Designing a minibinder for a DUF820 protein

The target is a DUF820-containing protein from Candidatus Moduliflexus flocculans.

Target sequence: MSPSKLHSYLQSALDAVFRQFPQFSVFANLTITIADADYIPDVCVYPKFAINFFEPDEIRMTELPQMVVEIVSPTQTIQEVLDKFPIYFQAGIQSCWLVVPQTKTVSVYIAPTQAQVVSMTGEVVDPVLNIRVPLDQIFA

Starting binder: MVTVAEELREAMRENPDLDSNEREAFELLIRSAEEAEDGGARREKAEVFLAMADAIVERRRRARQ

This is the structural model for those sequences.
Amino acid sequence: MSPSKLHSYLQSALDAVFRQFPQFSVFANLTITIADADYIPDVCVYPKFAINFFEPDEIRMTELPQMVVEIVSPTQTIQEVLDKFPIYFQAGIQSCWLVVPQTKTVSVYIAPTQAQVVSMTGEVVDPVLNIRVPLDQIFA
Amino acid sequence: MVTVAEELREAMRENPDLDSNEREAFELLIRSAEEAEDGGARREKAEVFLAMADAIVERRRRARQ
Repeated sequence: MSPSKLHSYLQSALDAVFRQFPQFSVFANLTITIADADYIPDVCVYPKFAINFFEPDEIRMTELPQMVVEIVSPTQTIQEVLDKFPIYFQAGIQSCWLVVPQTKTVSVYIAPTQAQVVSMTGEVVDPVLNIRVPLDQIFA
Repeated sequence: MVTVAEELREAMRENPDLDSNEREAFELLIRSAEEAEDGGARREKAEVFLAMADAIVERRRRARQ
């Protein structure tokens, strides 16, 4: 399914934001496998590693990202997206960002039930990645 | 006992001046809270939707200043 205008815009903004941090390798729409099921988070963030264009490509990753971002599309509810977060945490992913275009909010989860909701002129703080991002860079 | 979805509906009624985008966002929050609650989610898991609704209301309040 093709992403909406707002989903596509925000994915582009988030990819750019995370690529500013040299300590990370950042992937858009990467397929990851958890317990024989495939997931495609909008953004996956790994600790930095070299990309080798001379090795066979990987269609799906079994090495899991440190952090994922999920952007709510207009065809889904927020709860549909949130239902993936317990699965991600149980597999060892350490933080999850929920981006909701309709509310212009970012929620940072570092545990399945705990979120910090950021809106307006605040900063998104991720204590796992040890970064902070002005919300204006995401919802510009 | 009042559910999160019921609180969201009340907040929407208390803000009759919401524009069409804000109303659509509230409806998304209500649907999301209903799904969580119908699936047996404890109230605390659905409380994130109240925080998002607060963000909508606070943003419009500041824009009016």

All structures and binding effects described here are computed predictions, not laboratory measurements.

Step 1. What happens with M52→K and R62→A, both in the binder's third helix? M52 rests against target I78, V100 and T103, and R62 against target M120. Prediction: Binding is greatly reduced from the start, and no reliable bound structure emerges. Placing lysine's charge on a largely nonpolar patch is a likely cause, though losing the arginine may contribute.

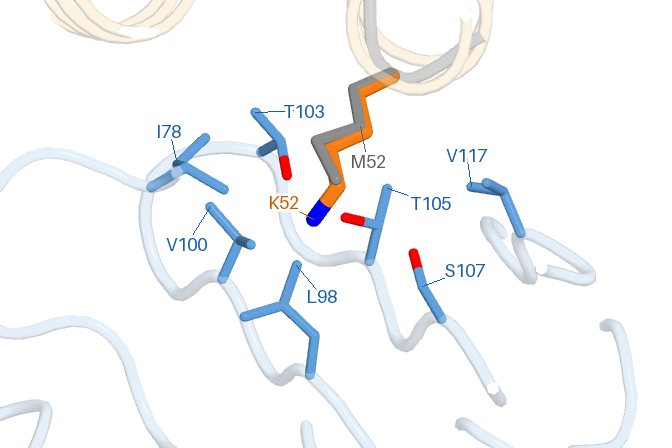
M52→K is overlaid on the earlier pose near target I78, V100 and T103, with the old side chain gray, the new one orange and target residues blue. These views use one predicted model apiece and draw its polar contacts as dashes; the text counts only contacts that most of the models share.

Step 2. How does the starting binder respond to L29→H and M52→H? L29, in the second helix, touches target T103, which M52 also contacts along with I78 and V100. Prediction: The variant underperforms badly in silico and has no dependable pose. Rigid, polar rings probably fit this surface less well than the hydrophobic chains they replace.

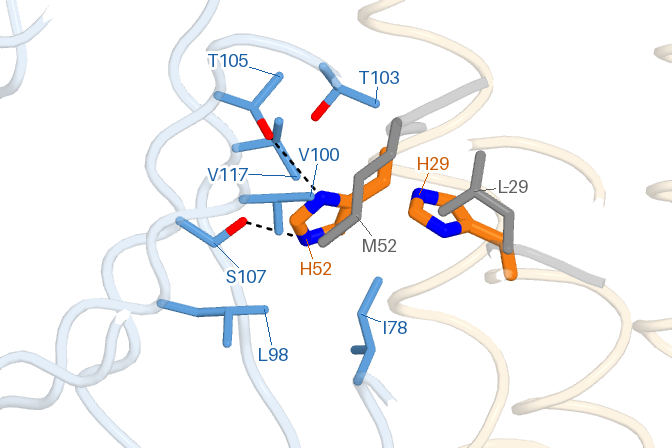
M52→H and L29→H are shown with target I78, V100 and T103.

Step 3. What do A25→Q and R59→L do? A25, in the second helix, lies against target Q102. R59, in the third, hydrogen-bonds to the backbone of target T103 and K104 and leans on K104. Prediction: Affinity is expected to fall sharply, and the binder's placement becomes uncertain. Leucine's side chain cannot form those hydrogen bonds, and glutamine may crowd a spot that suits alanine.

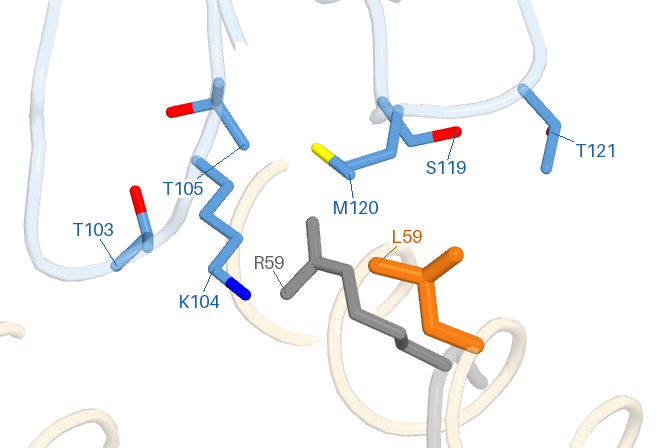
R59→L is shown with target T103, K104 and M120.

Step 4. What follows from L28→A with R62→H? L28, in the second helix, sits against target T77, I78 and Q102, while R62 touches target M120. Prediction: Modelled binding is much weaker. H62 still meets M120, but A28 only grazes Q102, and binder S32 stops packing against I78. Alanine seems too short to fill the leucine's space, although the replacements are not tested separately.

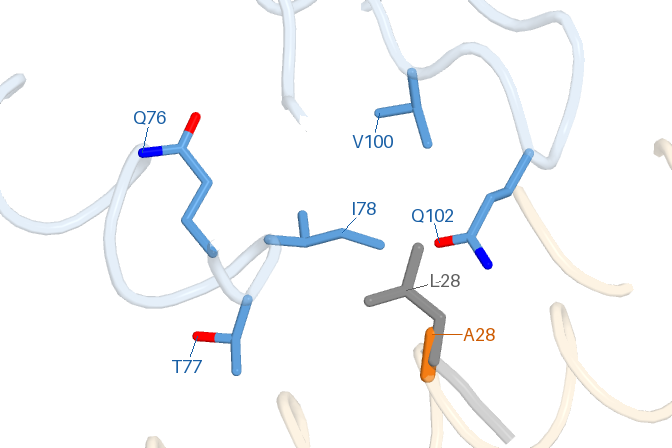
L28→A is shown with target T77, I78 and Q102.

Step 5. How do F49→H and R59→E fare? F49, in the third helix, covers target I78 and L82, and R59 bonds to the target backbone at T103 and K104. Prediction: The pair underperforms by a wide margin in silico. H49 just brushes I78 and Q79, and E59 lies against M120 without the backbone bonds. Binder S32 moves its hydrogen bond from the I78 backbone to that of Q79, while binder L28 loses T77 and binder E58 loses M120. Histidine is probably too polar for its site, and charged glutamate cannot donate a hydrogen bond as arginine does.

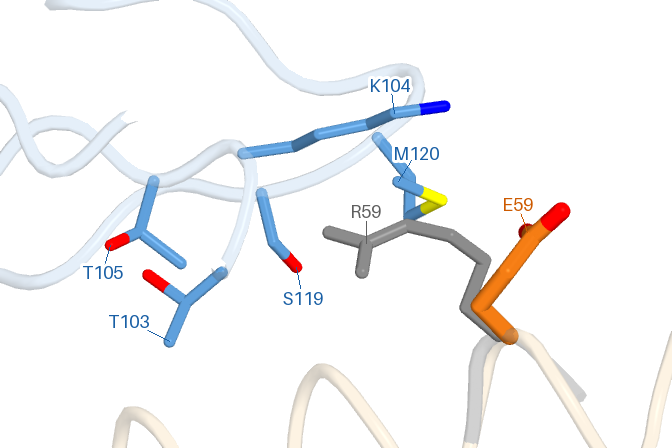
R59→E is shown with target T103, K104 and M120.

Step 6. What about E35→Q and G39→Q in the second helix? E35 hydrogen-bonds to target T77, touches T77 and Q79, and sits near the likewise negative target E80. G39 has no lasting target contact. Prediction: Computed binding is improved, and this variant becomes the current lead. Q35 keeps the T77 bond and the Q79 contact, and Q39 adds a hydrogen bond to target D83, although binder R62 leaves M120. Relief of charge repulsion and the added bond could both help along this acidic stretch.

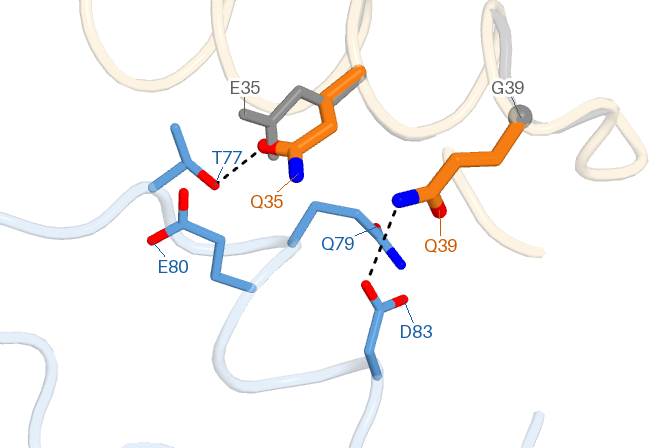
E35→Q and G39→Q are shown with target T77, Q79, E80 and D83.

Step 7. What is the effect of F49→P and R59→K? In the current lead, F49 lies on target I78 and L82, while R59 bonds to the target's T103 backbone and touches K104 and M120. Prediction: The pair is expected to reduce affinity severely, and no trustworthy complex forms. Proline removes the aromatic ring and tends to break helices, so it may mask whatever the milder lysine replacement does.

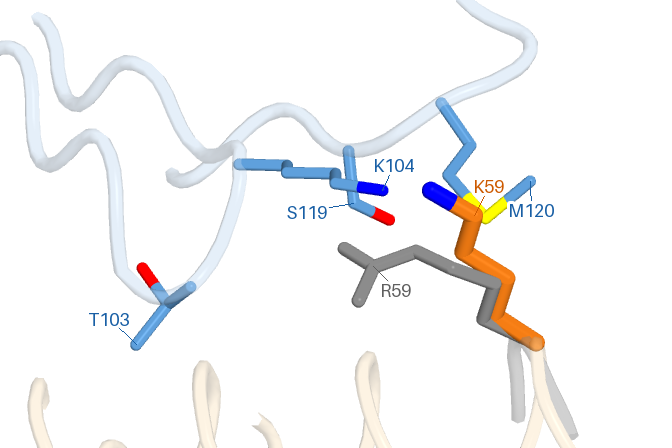
R59→K is overlaid on the earlier pose near target T103, K104 and M120.

Step 8. Where do I56→V and R59→Q take the design? Both are in the third helix, with I56 touching target T103 and R59 bonding to its backbone beside K104 and M120. Prediction: The variant outperforms the current lead in silico and replaces it. V56 and Q59 preserve those contacts, and binder R62 returns to M120. Glutamine can donate the backbone bond without bringing a positive charge near target K104, which may help, but valine's share is unknown.

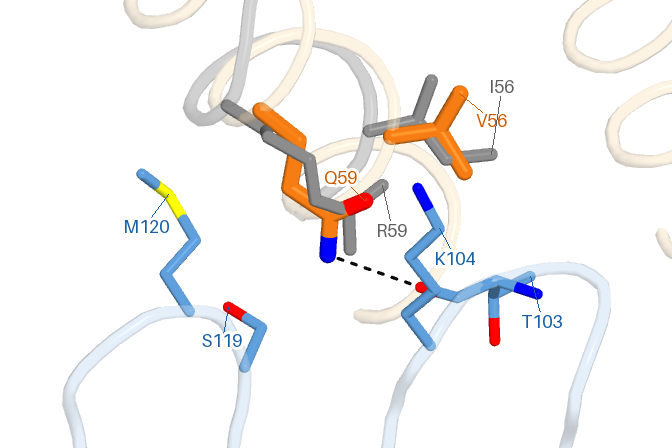
R59→Q and I56→V are shown with target T103, K104 and M120.

Step 9. What comes of L28→F and F49→I? L28 contacts target T77, I78 and Q102, and F49 contacts target I78 and L82. Prediction: Computed binding drops steeply. F28 reaches target V72 instead of T77, and binder M52 picks up T105, but I49 hardly reaches I78 and misses L82. The binder also loses A25's contact with Q102, Q35's with Q79 and Q39's bond to D83. Both sites remain hydrophobic, which suggests that side-chain shape matters too.

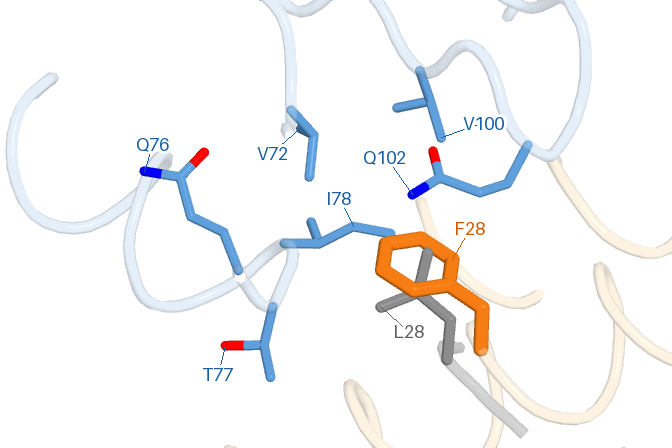
L28→F is shown with target V72, T77, I78 and Q102.

Step 10. How does the design fare with V2→M and K45→A? V2, in a loop at the binder's start, has no lasting target contact, while K45, in the third helix, touches target T113. Prediction: The pair is expected to enhance affinity, and both replacements enter the current lead. M2 makes no stable contact either, and A45 still meets T113. The contacts do not explain the gain, though alanine may favor the helix and spare the cost of immobilizing a long lysine.

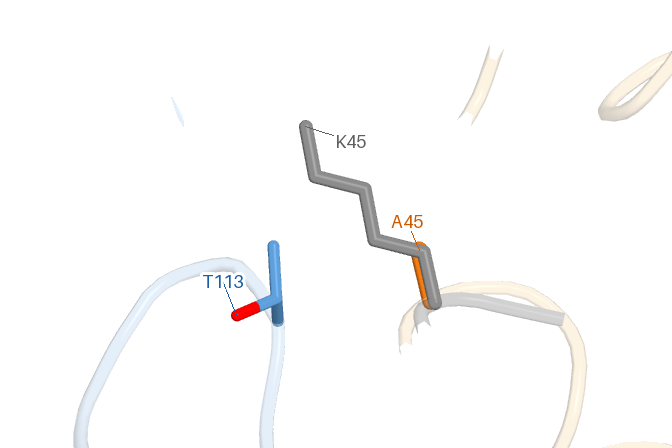
K45→A is shown with target T113.

Step 11. What happens with D19→N, in a binder loop, and D38→A, in the second helix? Neither aspartate has a persistent target contact. Prediction: Modelled binding is essentially unchanged, so the current lead stays. The new residues do not engage the target either, which probably explains why removing these charges matters little.

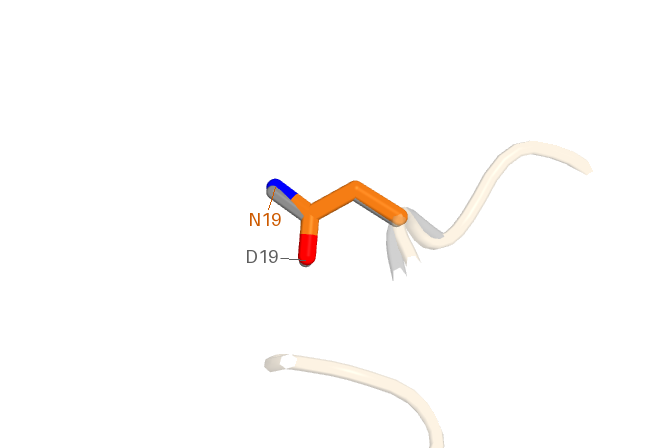
D19→N is shown with no target residue close enough to draw.

Step 12. What do E6→D and R64→L bring? E6, in the first helix, and R64, at the end of the third, both lack stable target contacts. Prediction: The variant performs about the same in silico and is not adopted. D6 and L64 also stay out of the interface, so their chemistry seems to have little bearing on it.

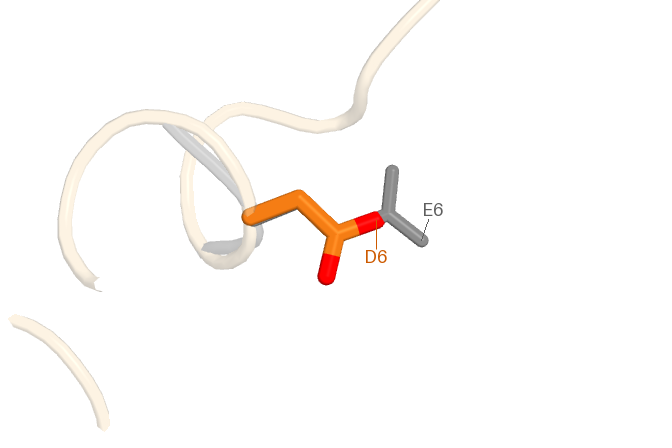
E6→D is shown with no target residue in range.

Step 13. How do L28→E and Q39→M play out? L28 nestles against target T77, I78 and Q102, and Q39 hydrogen-bonds to target D83. Prediction: Affinity is expected to be far lower, with no credible docked arrangement. Glutamate brings a charge beside hydrophobic I78, and methionine gives up the D83 bond. The starting binder docks without that bond, which makes position 28 the stronger suspect.

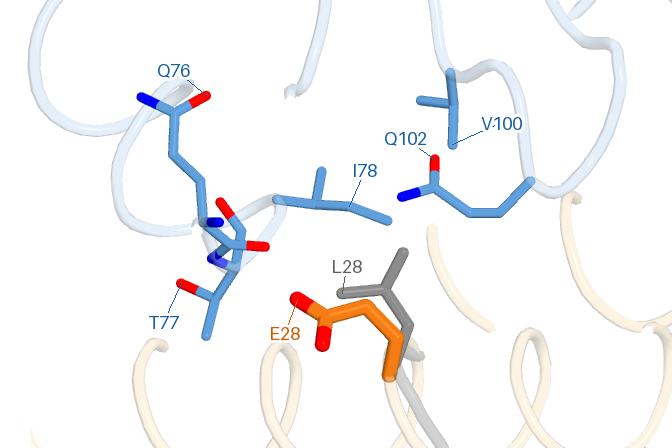
L28→E is overlaid on the earlier pose near target T77, I78 and Q102.

Step 14. What results from A41→N and M52→I? A41, in a binder loop, has no lasting target contact, whereas M52 spans target I78, V100 and T103. Prediction: Computed binding is heavily reduced, and the binder shifts on the target. Neither new residue holds a contact, and binder L28, L29 and A45 lose Q102, T103 and T113, respectively. Branched isoleucine may lack methionine's reach and flexibility despite being hydrophobic, though the loop replacement could also contribute.

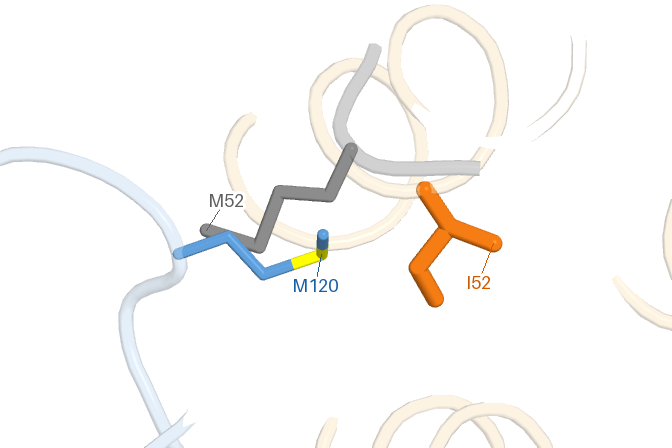
M52→I is shown with target M120, with the old binder laid onto the new pose.

Step 15. What is the outcome of S32→N with M52→R? S32, in the second helix, touches target I78 and hydrogen-bonds to its backbone, while M52 lies on target I78, V100 and T103. Prediction: The variant greatly underperforms the current lead in silico, without a well-defined pose. Arginine puts a charge on the nonpolar patch, as lysine does in step 1, and asparagine may be too large for the serine's place.

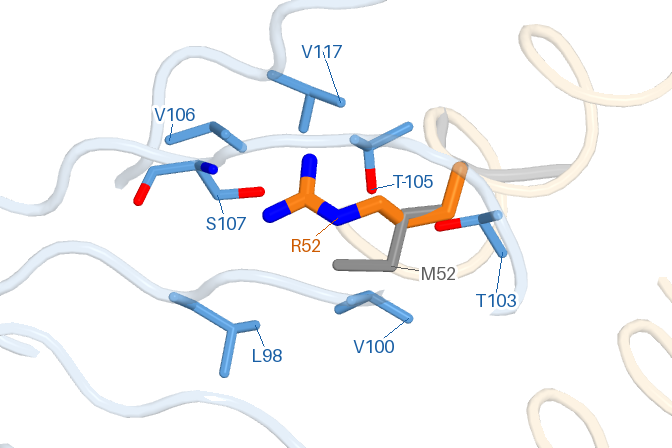
M52→R is overlaid on the earlier pose near target L98, V100 and T103.

Step 16. How does the binder respond to S32→H and A45→T? S32 sits against target I78 and bonds to its backbone, and A45 touches target T113. Prediction: A large loss of affinity is expected, and the complex cannot be placed reliably. A histidine ring probably cannot fit where serine's small hydroxyl approaches the backbone. Threonine, less favorable in helices than alanine, may add to the loss.

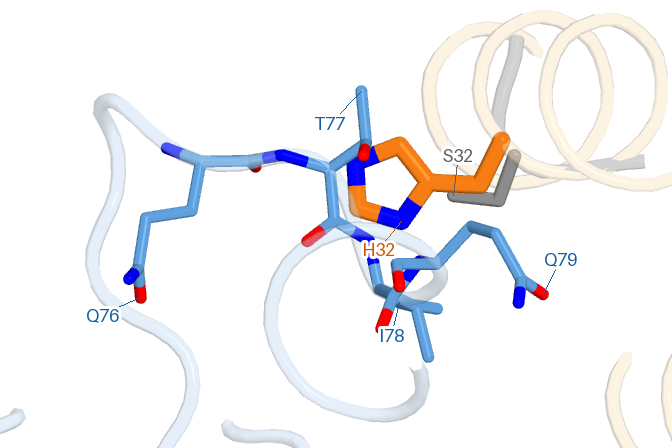
S32→H is overlaid on the earlier pose near target T77, I78 and Q79.

Step 17. What follows from Q39→L and A51→E? Q39 bonds to target D83, and A51, in the third helix, rests on target V117. Prediction: Modelled binding is greatly reduced, and no convincing pose is found. Leucine cannot hydrogen-bond to the aspartate, and glutamate sets a larger, charged group against a nonpolar valine. Either could be responsible.

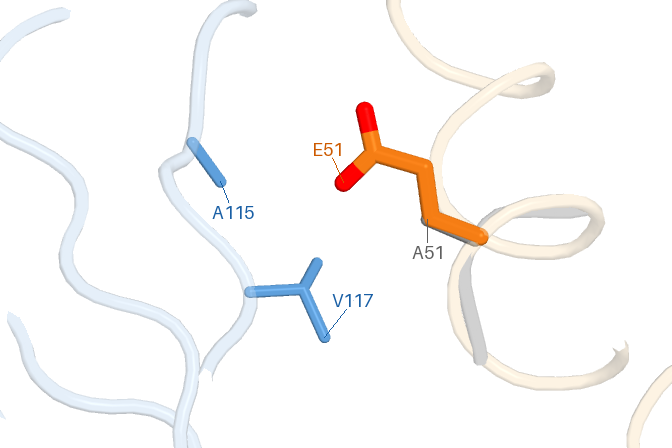
A51→E is overlaid on the earlier pose near target A115 and V117.

Step 18. What do A36→V and F49→W do? A36, in the second helix, touches target Q79, and F49 covers target I78 and L82. Prediction: The pair underperforms markedly in silico. V36 and W49 keep the same partners, but binder Q39 loses its D83 bond and binder A45 leaves T113. The added bulk may push neighboring parts of the binder away from the target.

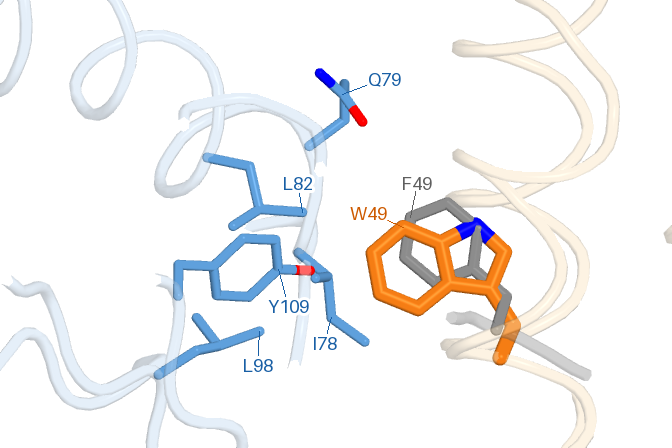
F49→W is shown with target I78, Q79 and L82.

The best design is the lead from step 10, which carries V2→M, E35→Q, G39→Q, K45→A, I56→V and R59→Q. It is predicted to bind far better than the start, with a confidently modelled interface.

Final binder: MMTVAEELREAMRENPDLDSNEREAFELLIRSAEQAEDQGARREAAEVFLAMADAVVEQRRRARQ

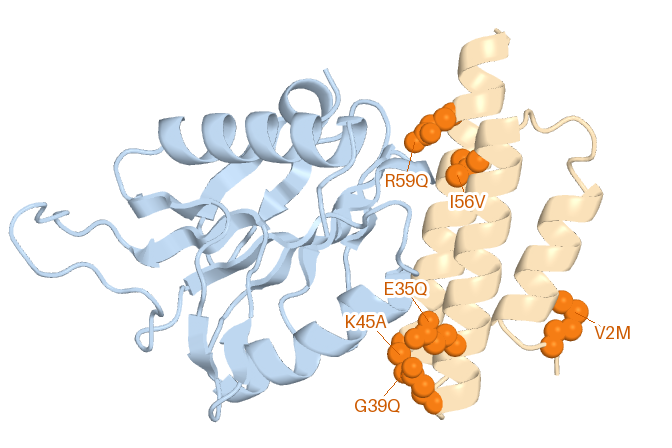
The final complex is shown with the target pale blue, the binder pale orange and the side chains that differ from the start as orange spheres.

What does this target want from a binder? Because replacements come in pairs, each preference is an inference. The predictions favor a closely fitted hydrophobic core on the binder's second and third helices: L28, F49 and M52 around target I78, with F49 extending to L82, M52 to V100, and L29 and V56 resting on T103. They favor small binder residues at the close contacts: S32 bonding to the target's I78 backbone, and A25, A36, A45 and A51 against target Q102, Q79, T113 and V117, respectively.

At the edges, the predictions favor neutral hydrogen-bonding side chains: binder Q35 to target T77, Q39 to D83, and Q59 to the T103 backbone, with binder R62 lying on target M120. They disfavor charged or polar residues in the core, proline in the third helix, extra bulk at the close contacts and, more tentatively, like charges near target E80 and K104. Even hydrophobic replacements of binder L28, F49 and M52 appear only in variants predicted to bind much more weakly, so the preference seems to be for their particular shapes.